# Fitting a helical minibinder to a bacterial tRNA-specific adenosine deaminase

The site on this bacterial tRNA-specific adenosine deaminase posed a problem of mixed chemistry. Tyrosines and valines on its strands offered greasy surface, but exposed backbone groups and charges of both signs lay close by. A binder had to cover the former without stranding the latter.

The target sequence was: MKRALHQAKQGLMRDEVPVGVVLYHEPLSRVIFEGHNLTQTLNTPLAHAEMLAIQEGLRALKAPFLTDCTLYVTLEPCAFCAAGLILSRVGRVVFGAYNPKGGALVHGPHLFDTSPSFAPSYVGGVREDEAGQLLQTFFQQKRKASPEAPDFGPWGG

The starting binder, 78 residues long with two helices facing the site, was: MEEEARNILDDLEFMRDMFVALMRNFRRARSSDGERREFYLKRFKRNAKYMVRHTRSLIRKMRRFIRSLRRERRRRRR

Predicted complex (target, then binder):
């Protein structure tokens, strides 16, 4: 989680939503990917940190699945990323901050608990205060820069 | 050798972070009632199950590391 938080801070510095990720390959004991949200940088709403990690992990391991990998992410995945984690068969997901508005694991559709087949194992709340603080800083900065912009309360979309 | 030690340190720090998360959910459950209490107990159980698996993996890594230290001592004595 420490390296994922570092990546989230890099995203914050680039005016990206500060969600960081690390994809760890357990058998090799190696980090395969680390990165952060790039939705503004790549001009696509699909460039979530989790999706970048999945795509690079499959490419780097030259494998159809990420069964032996653990994904560390600083925010509870949304439904889009949760579905991607199911399809890629990521073995384990560790997340930091809970995401009541946009999360899909312990909130919303509970995708890992309701999947009819494979679903990753998961745990949350790991260093949630640090992860939450980065998000709070980002949205406070957005309000300051654009005072008439909508308030994106606890972790807006 | 040093890579193995780094991996064990990273795992120990993660275990500490998981323990903090586990205790937080237990305290939240204890100070809640009804549906909120059940919500936090579900988080606690999930975290506890994950910690059990992680602990087993960590014990295996530590045993390997101890064996590698014994091999290094034998080499230096020869």
């Amino acid at each position: 989680m420490k390296r994922a938080l570092h990546q989230a801070k890099q995203g914050l510095m680039r005016d990206e939503v500060p969600v960081g990720v690390v994809l760890y390959h357990e058998p090799l004991s190696r980090v395969i990917f680390e990165g952060h949200n790039l939705t503004q940088t790549l001009n696509t709403p699909l460039a979530h940190a989790e999706m970048l990690a999945i795509q690079e992990g499959l490419r780097a391991l030259k494998a159809p699945f990420l069964t032996d990998c653990t994904l560390y992410v600083t925010l509870e995945p949304c439904a889009f990323c949760a579905a991607g984690l199911i399809l890629s068969r990521v073995g384990r997901v560790v997340f930091g901050a809970y995401n009541p508005k946009g999360g899909a694991l312990v909130h919303g559709p509970h995708l890992f608990d309701t999947s009819p087949s494979f679903a990753p194992s998961y745990v949350g709340g790991v260093r949630e205060d640090e992860a939450g603080q980065l998000l709070q800083t980002f949205f406070q900065q957005k309000r300051k820069a654009s005072p008439e912009a909508p308030d994106f309360g606890p972790w807006g979309g | 050798m040093e890579e193995e030690a780094r991996n064990i340190l990273d795992d120990l720090e993660f275990m500490r972070d998981m323990f903090v998360a586990l205790m937080r959910n237990f305290r939240r459950a204890r100070s809640s009632d009804g549906e909120r209490r059940e919500f936090y107990l579900k988080r606690f159980k999930r975290n506890a199950k994950y910690m059990v698996r992680h602990t087993r993996s960590l014990i295996r890594k530590m045993r390997r590391f101890i064996r590698s230290l014994r091999r290094e001592r034998r080499r230096r004595r020869r």

All structures and outcomes here were model-based predictions, and none was tested experimentally. Each candidate was compared with the parent sequence, the best design up to that point. Replacements were always in the binder, and the partners they touched belonged to the target.

## Aspartate 17 to serine, arginine 28 to tyrosine

On the first helix, Asp17 rested against target Arg127, and Arg28 formed a salt bridge with target Glu128. The model suggested that these replacements lowered affinity, and the parent stayed. No reliable pose emerged. Removing two charges that complemented the target may have been responsible.

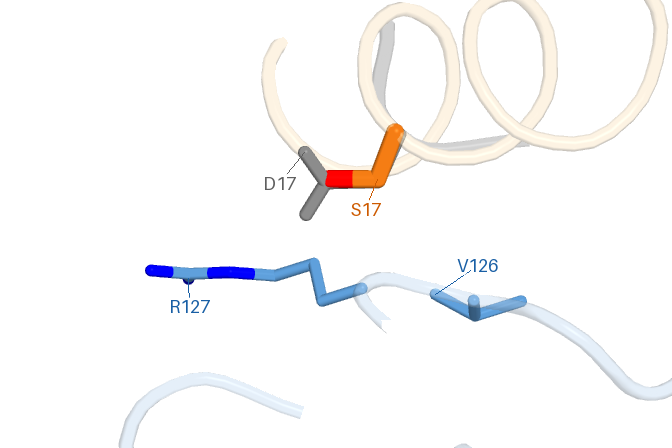
Aspartate 17 to serine near target Val126 and Arg127, with the old side chain gray, the new one orange and target residues blue. Each close-up shows one of several predicted models, with close polar atoms joined by dashes; the discussion ignores those that don't recur across predictions.

## Phenylalanine 14 to tryptophan, tyrosine 50 to arginine

Phe14 lay on target Tyr72, Val94 and Val126, while Tyr50, on the second helix, covered Arg92, Val94 and Val123. This candidate was predicted to be affinity-lowering and was dropped. Its placement was uncertain, but tryptophan may have been too bulky, and arginine would have brought positive charge toward target Arg92.

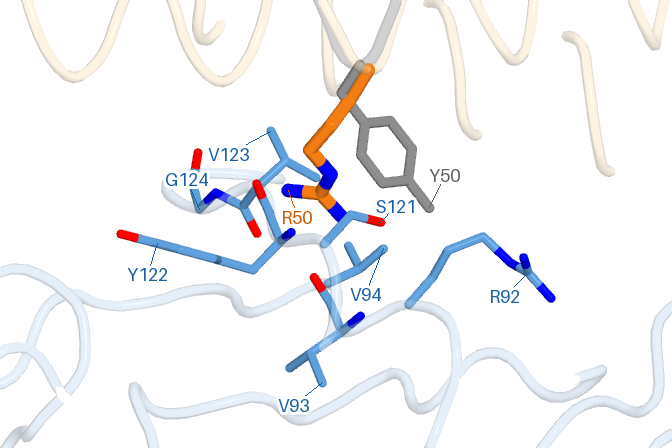
Tyrosine 50 to arginine, overlaid on the parent's pose near target Arg92, Val94 and Val123.

## Glutamate 3 to arginine, phenylalanine 14 to leucine, asparagine 47 to glutamine, tyrosine 50 to tryptophan

Glu3 grazed target Ser29, and Asn47 touched Val123 while hydrogen-bonding to the Gly124 backbone. Phe14 and Tyr50 flanked target Val94. With these replacements, the binder was expected to bind more tightly, and it became the parent.

Arg3 settled against target Ser29, Leu14 packed only on Tyr72, and Gln47 and Trp50 kept their predecessors' partners. Binder Asn7 gained a hydrogen bond to target Tyr24. Tryptophan's broader ring plausibly covered the valines better, although no single replacement could be credited.

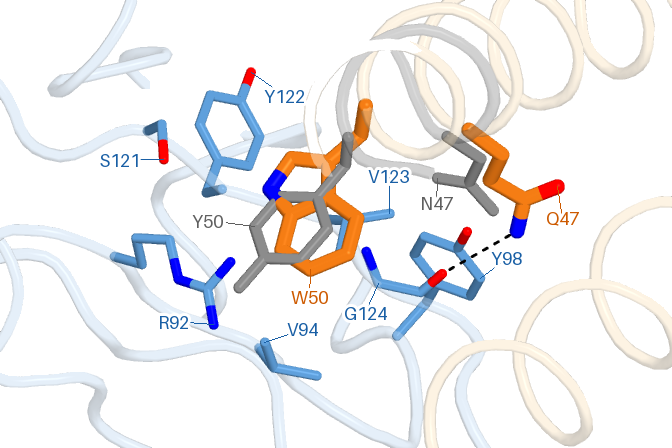
Tyrosine 50 to tryptophan and asparagine 47 to glutamine, near target Arg92, Val94, Val123 and Gly124.

## Aspartate 10 to histidine, histidine 54 to leucine

Asp10 scarcely reached target Tyr24, and His54 hydrogen-bonded to Arg92. Predicted binding was far tighter, and both replacements were carried forward.

His10 packed against target Tyr24 and Tyr72 and hydrogen-bonded to the latter, whereas Leu54 only brushed Arg92. A ring that is both flat and polar suits tyrosines, making histidine the likelier contributor. The gain came despite binder Arg28 losing its salt bridge.

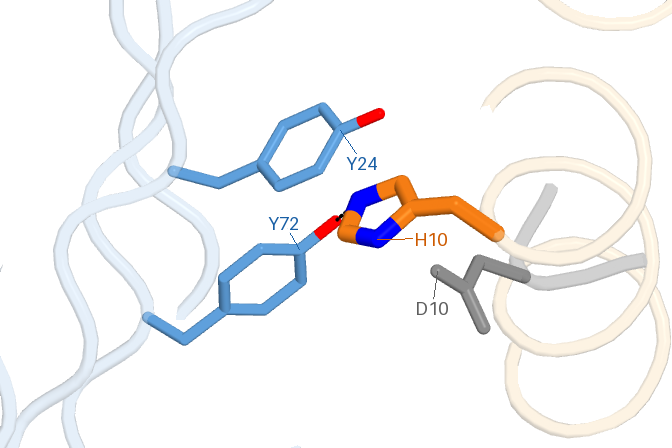
Aspartate 10 to histidine beside target Tyr24 and Tyr72.

## Arginine 6 to alanine, leucine 14 to tyrosine, arginine 24 to lysine, arginine 46 to methionine

Arg6 hydrogen-bonded to the backbone of target Leu28 and Ser29, and Leu14 lightly touched Tyr72 and Val94. Arg24 paired with Glu128 and Asp129, while Arg46 paired with Asp113 and hydrogen-bonded to Tyr122. The model suggested much lower affinity, so the parent stood.

Ala6 lost contact, Tyr14 packed on target Tyr72 and Val94, and Lys24 held only Asp129. Met46 lay on Val106 and Tyr122 without polar bonds. The added packing apparently could not repay the lost arginine interactions.

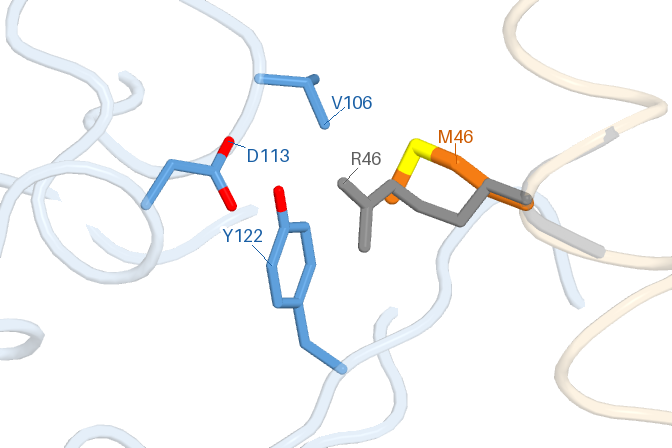
Arginine 46 to methionine among target Val106, Asp113 and Tyr122.

## Arginine 43 to alanine, lysine 61 to glutamate

Arg43 leaned on target Tyr98, and Lys61 formed a salt bridge with Glu26. The candidate was computed to be roughly affinity-preserving and was not adopted. Ala43 hardly reached Tyr98 and Glu61 had no stable partner. Binder Asn25 and Phe39 engaged Tyr98 instead, perhaps compensating.

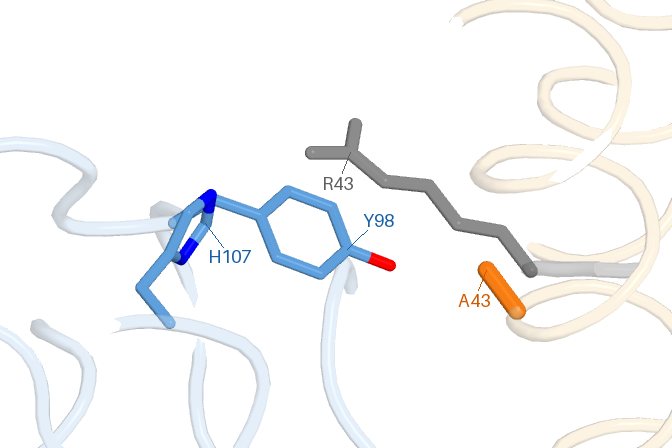
Arginine 43 to alanine near target Tyr98 and His107.

## Asparagine 7 to glycine, arginine 43 to glutamine

Asn7 hydrogen-bonded to target Tyr24 and Glu26, and Arg43 still lay on Tyr98. With these replacements, the binder was expected to bind more tightly, and it became the new parent.

Gly7 gave up those bonds, but Gln43 packed on both Tyr98 and Val106 of the target. Binder Asn25 bonded to Tyr98, Phe39 reached Val106, and Arg28 regained Glu128. A shorter, neutral side chain at 43 may have fitted these loops better, though glycine's share was unresolved.

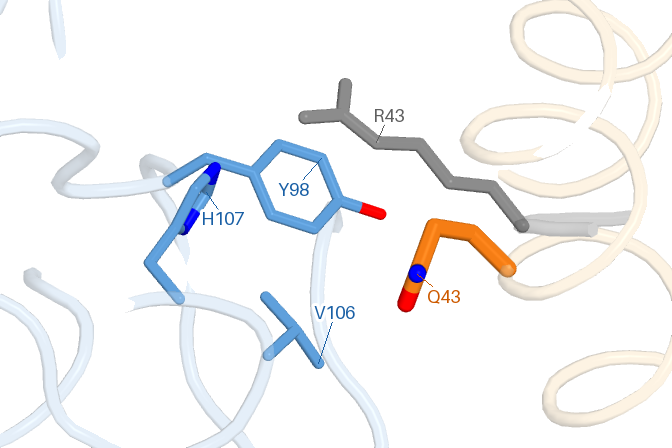
Arginine 43 to glutamine beside target Tyr98, Val106 and His107.

## Arginine 71 to glutamate, arginine 76 to aspartate

Neither arginine, late in the second helix, had a lasting target contact. Predicted binding was about as tight as before, and the parent was retained. The new acids also had no partners, so the charge reversals were probably too remote to matter.

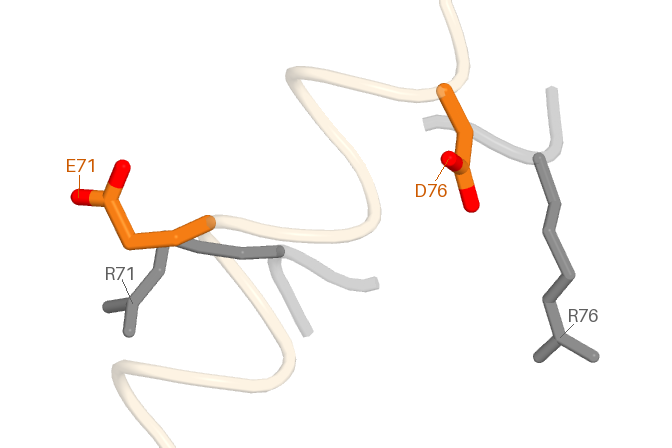
Arginine 71 to glutamate and arginine 76 to aspartate, with no target residue close enough to draw.

## Aspartate 17 to glutamate, arginine 28 to glutamate, glutamine 47 to methionine, leucine 54 to phenylalanine

Asp17 touched target Arg127, Arg28 paired with Glu128, Gln47 bonded to the Gly124 backbone, and Leu54 was free. The model suggested lower affinity, and the candidate was set aside.

Glu17 formed a salt bridge with target Arg127, but Glu28 lost contact and Met47 packed without a hydrogen bond. Phe54 lay on Arg92, while binder Trp50 left Arg92 and Val94, possibly displaced by the new ring.

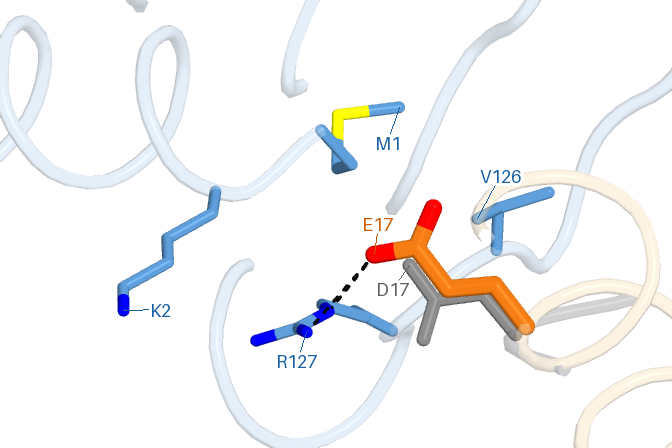
Aspartate 17 to glutamate near target Val126 and Arg127.

## Arginine 28 to leucine, glutamine 47 to glutamate

The parent residues bonded to target Glu128 and the Gly124 backbone, respectively. The pair was predicted to be affinity-lowering and was discarded. Leu28 found no partner, and Glu47 kept only its packing on Val123. Glutamate matches glutamine's shape but lacks its hydrogen-bond donor, which may explain the lost backbone bond.

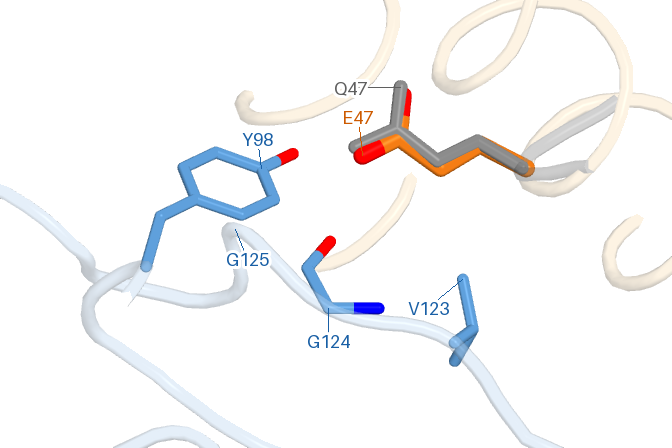
Glutamine 47 to glutamate beside target Val123 and Gly124.

## Tryptophan 50 to leucine, leucine 54 to glutamate

Trp50 spanned target Arg92, Val94, Tyr122 and Val123 and bonded to the Tyr122 backbone; Leu54 had no steady partner. With these replacements, the binder was expected to bind less tightly, and the parent stayed. Leu50 reached only Arg92 and Val123. A salt bridge from Glu54 to Arg92 seemingly did not offset the missing ring.

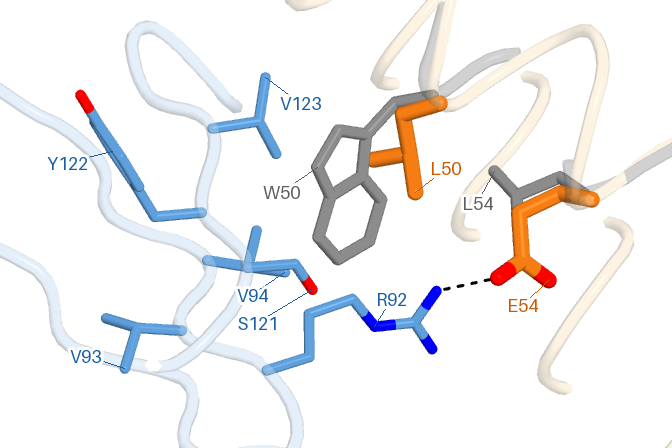
Tryptophan 50 to leucine and leucine 54 to glutamate, near target Arg92, Val94 and Val123.

## Arginine 6 to glutamine, tryptophan 50 to phenylalanine

Arg6 bonded to the target backbone at Leu28 and Ser29, close to the like-charged Arg30, and Trp50 covered the strands. Predicted binding was essentially unchanged, leaving the parent in place.

Gln6 made only glancing contacts. Phe50 lost target Tyr122 but kept Arg92, Val94 and Val123. Aromatic coverage may have mattered more than tryptophan's hydrogen bond, although relieved repulsion at position 6 could have masked a cost.

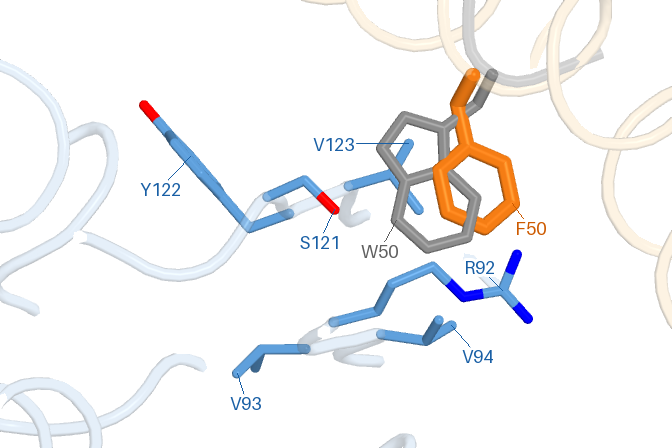
Tryptophan 50 to phenylalanine near target Arg92, Val94, Tyr122 and Val123.

## Glycine 7 to phenylalanine, alanine 21 to lysine

Gly7 skimmed target Tyr24 and Ser29, and Ala21 skimmed Gly125 and Val126. The model suggested far lower affinity, and the candidate was rejected. It had no dependable pose. One or both small residues probably sat where the helix left little room.

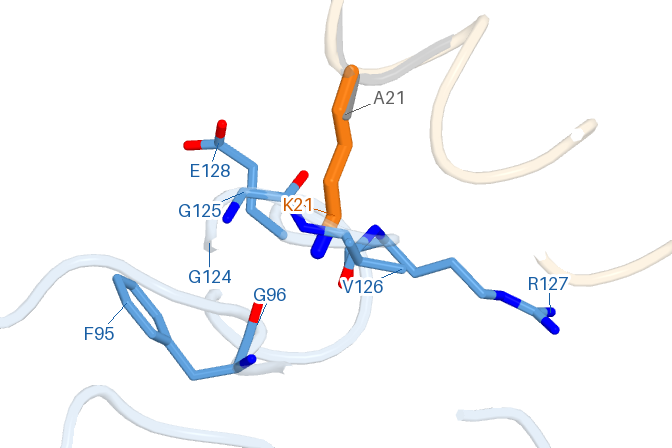
Alanine 21 to lysine, overlaid on the parent's pose near target Gly125, Val126 and Arg127.

## Arginine 24 to histidine, glutamine 47 to asparagine

Arg24 packed on target Glu128 and paired with Asp129; Gln47 engaged Val123 and Gly124. This candidate was computed to be affinity-lowering and went no further. Asn47 kept both partners, but His24 offered only a hydrogen bond to Glu128, and binder Trp50 lost Tyr122. The missing charge at 24 was a plausible cause.

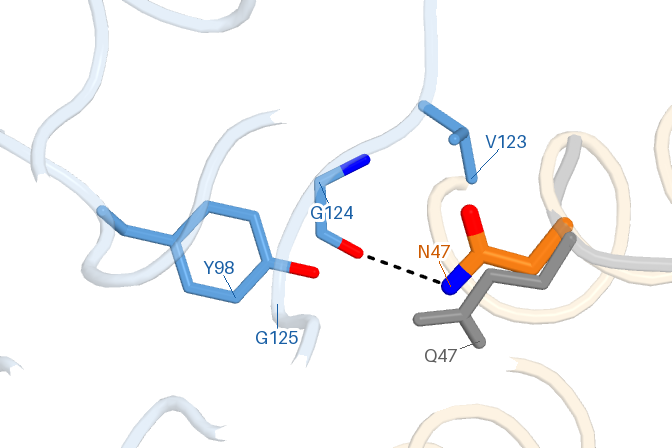
Glutamine 47 to asparagine beside target Val123 and Gly124.

## Methionine 18 to alanine, arginine 24 to phenylalanine

Met18 lay on target Val123, and Arg24 faced Glu128 and Asp129. With these replacements, the binder was expected to bind much less tightly, so the parent remained. Ala18 lost contact, Phe24 put a nonpolar ring against Asp129, and binder Trp50 lost Arg92 and Tyr122. Hydrophobic and charge complementarity had probably both suffered.

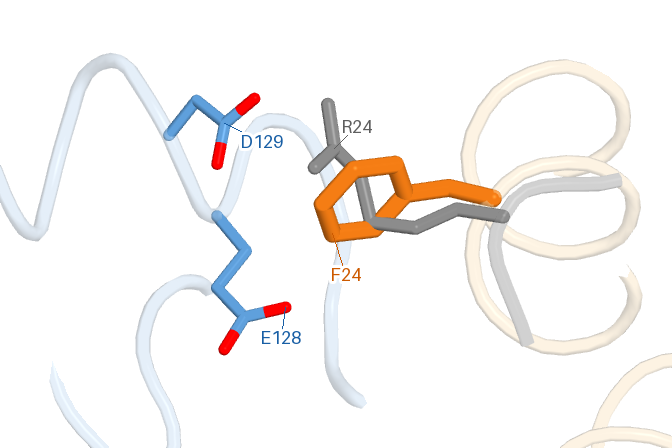
Arginine 24 to phenylalanine beside target Glu128 and Asp129.

## Leucine 14 to tyrosine, arginine 16 to aspartate, methionine 18 to valine, asparagine 25 to isoleucine

Leu14 grazed target Tyr72, Arg92 and Val94, and Arg16 sat near the like-charged Arg127. Met18 touched Val123, and Asn25 hydrogen-bonded to Tyr98. Predicted binding was far looser, and nothing was kept.

Tyr14 packed on target Tyr72 and Val94, Asp16 found no partner, and Ile25 lost the hydrogen bond. Val18 merely brushed Val126, suggesting that a short, branched side chain lacked methionine's reach.

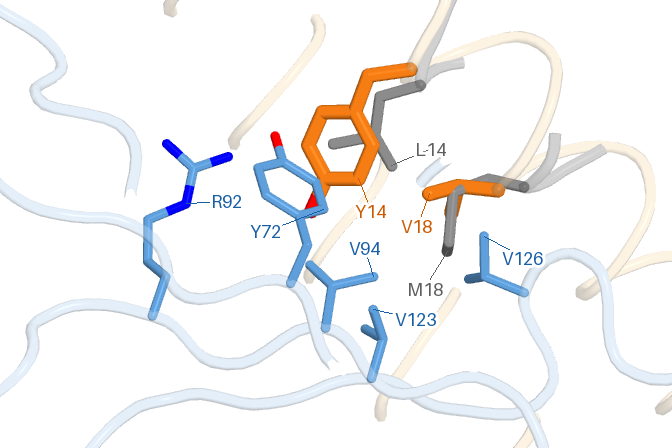
Leucine 14 to tyrosine and methionine 18 to valine, near target Tyr72, Val94, Val123 and Val126.

## Asparagine 25 to serine, phenylalanine 39 to methionine

Asn25 bonded to target Tyr98, and Phe39 rested on Val106 and His107. The model suggested that affinity stayed about where it was, and the parent was kept. Neither new residue held a steady contact, implying that these loop interactions were dispensable.

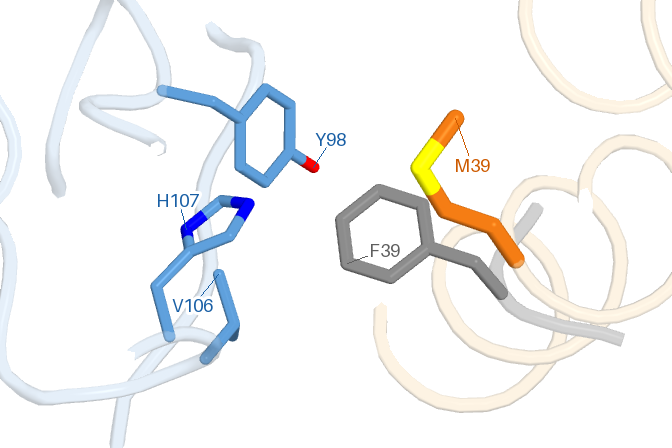
Phenylalanine 39 to methionine near target Tyr98, Val106 and His107.

## Aspartate 17 to glutamate, methionine 18 to histidine

These neighbors touched target Arg127 and Val123, respectively. The candidate was predicted to be strongly affinity-lowering and was not adopted. Glu17 again formed a salt bridge with Arg127, while His18 scarcely met Val123 and Val126. A polar ring probably served these valines poorly, although glutamate was never tested alone.

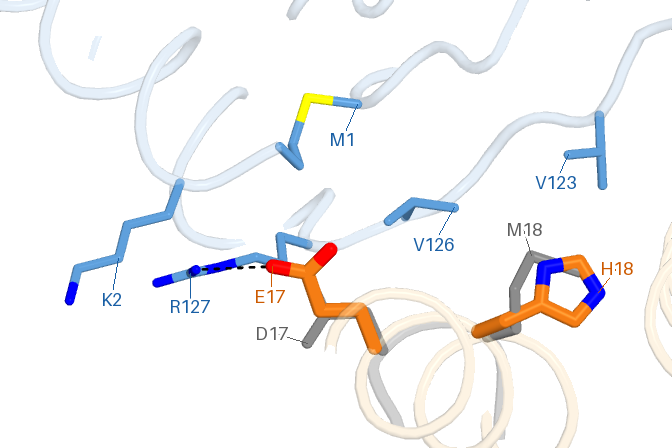
Aspartate 17 to glutamate and methionine 18 to histidine, near target Val123, Val126 and Arg127.

## Arginine 24 to alanine, glutamine 43 to proline

Arg24 engaged target Glu128 and Asp129, and Gln43 lay on Tyr98 and Val106. With these replacements, the binder was expected to bind less tightly, and the parent stood.

Ala24 lost contact, though binder Arg28 took over Asp129. Pro43 barely reached Tyr98, and binder Asn25 and Phe39 lost their loop contacts. Proline may have distorted the helix, compounding the lost charge.

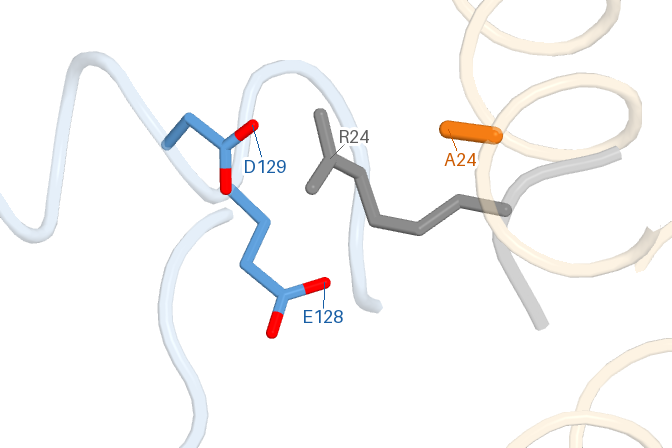
Arginine 24 to alanine beside target Glu128 and Asp129.

## The resulting binder

The best design was the candidate that introduced Gly7 and Gln43, having inherited Arg3, His10, Leu14, Gln47, Trp50 and Leu54. It had a confidently modelled interface and was predicted to bind far more tightly than the start.

Its sequence was: MEREARGILHDLELMRDMFVALMRNFRRARSSDGERREFYLKQFKRQAKWMVRLTRSLIRKMRRFIRSLRRERRRRRR

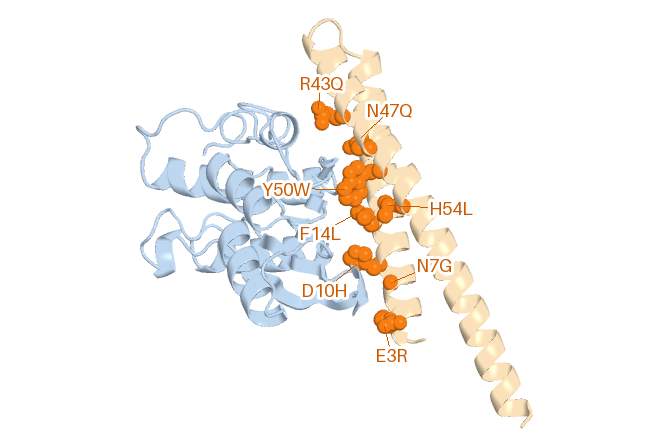
The final complex, with the target pale blue, the binder pale orange and side chains differing from the start as orange spheres.

## What the site asked of a binder

Although replacements were never tested singly, the predictions favored histidine at binder position 10 against target Tyr24 and Tyr72, methionine at 18 against Val123, and tryptophan or phenylalanine at 50 over Arg92, Val94 and Val123. Around these, they favored an amide at 47 for the Gly124 backbone, glutamine at 43 beside Tyr98 and Val106, and arginines at 24, 28 and 46 facing Asp129, Glu128 and Asp113. Binder positions 25, 39, 61, 71 and 76 appeared tolerant.

The predictions disfavored candidates with added bulk at 7 and 21, tyrosine or tryptophan at 14, short or polar residues at 18, or proline at 43. New salt bridges did not rescue candidates that gave up hydrophobic coverage of the target's strands.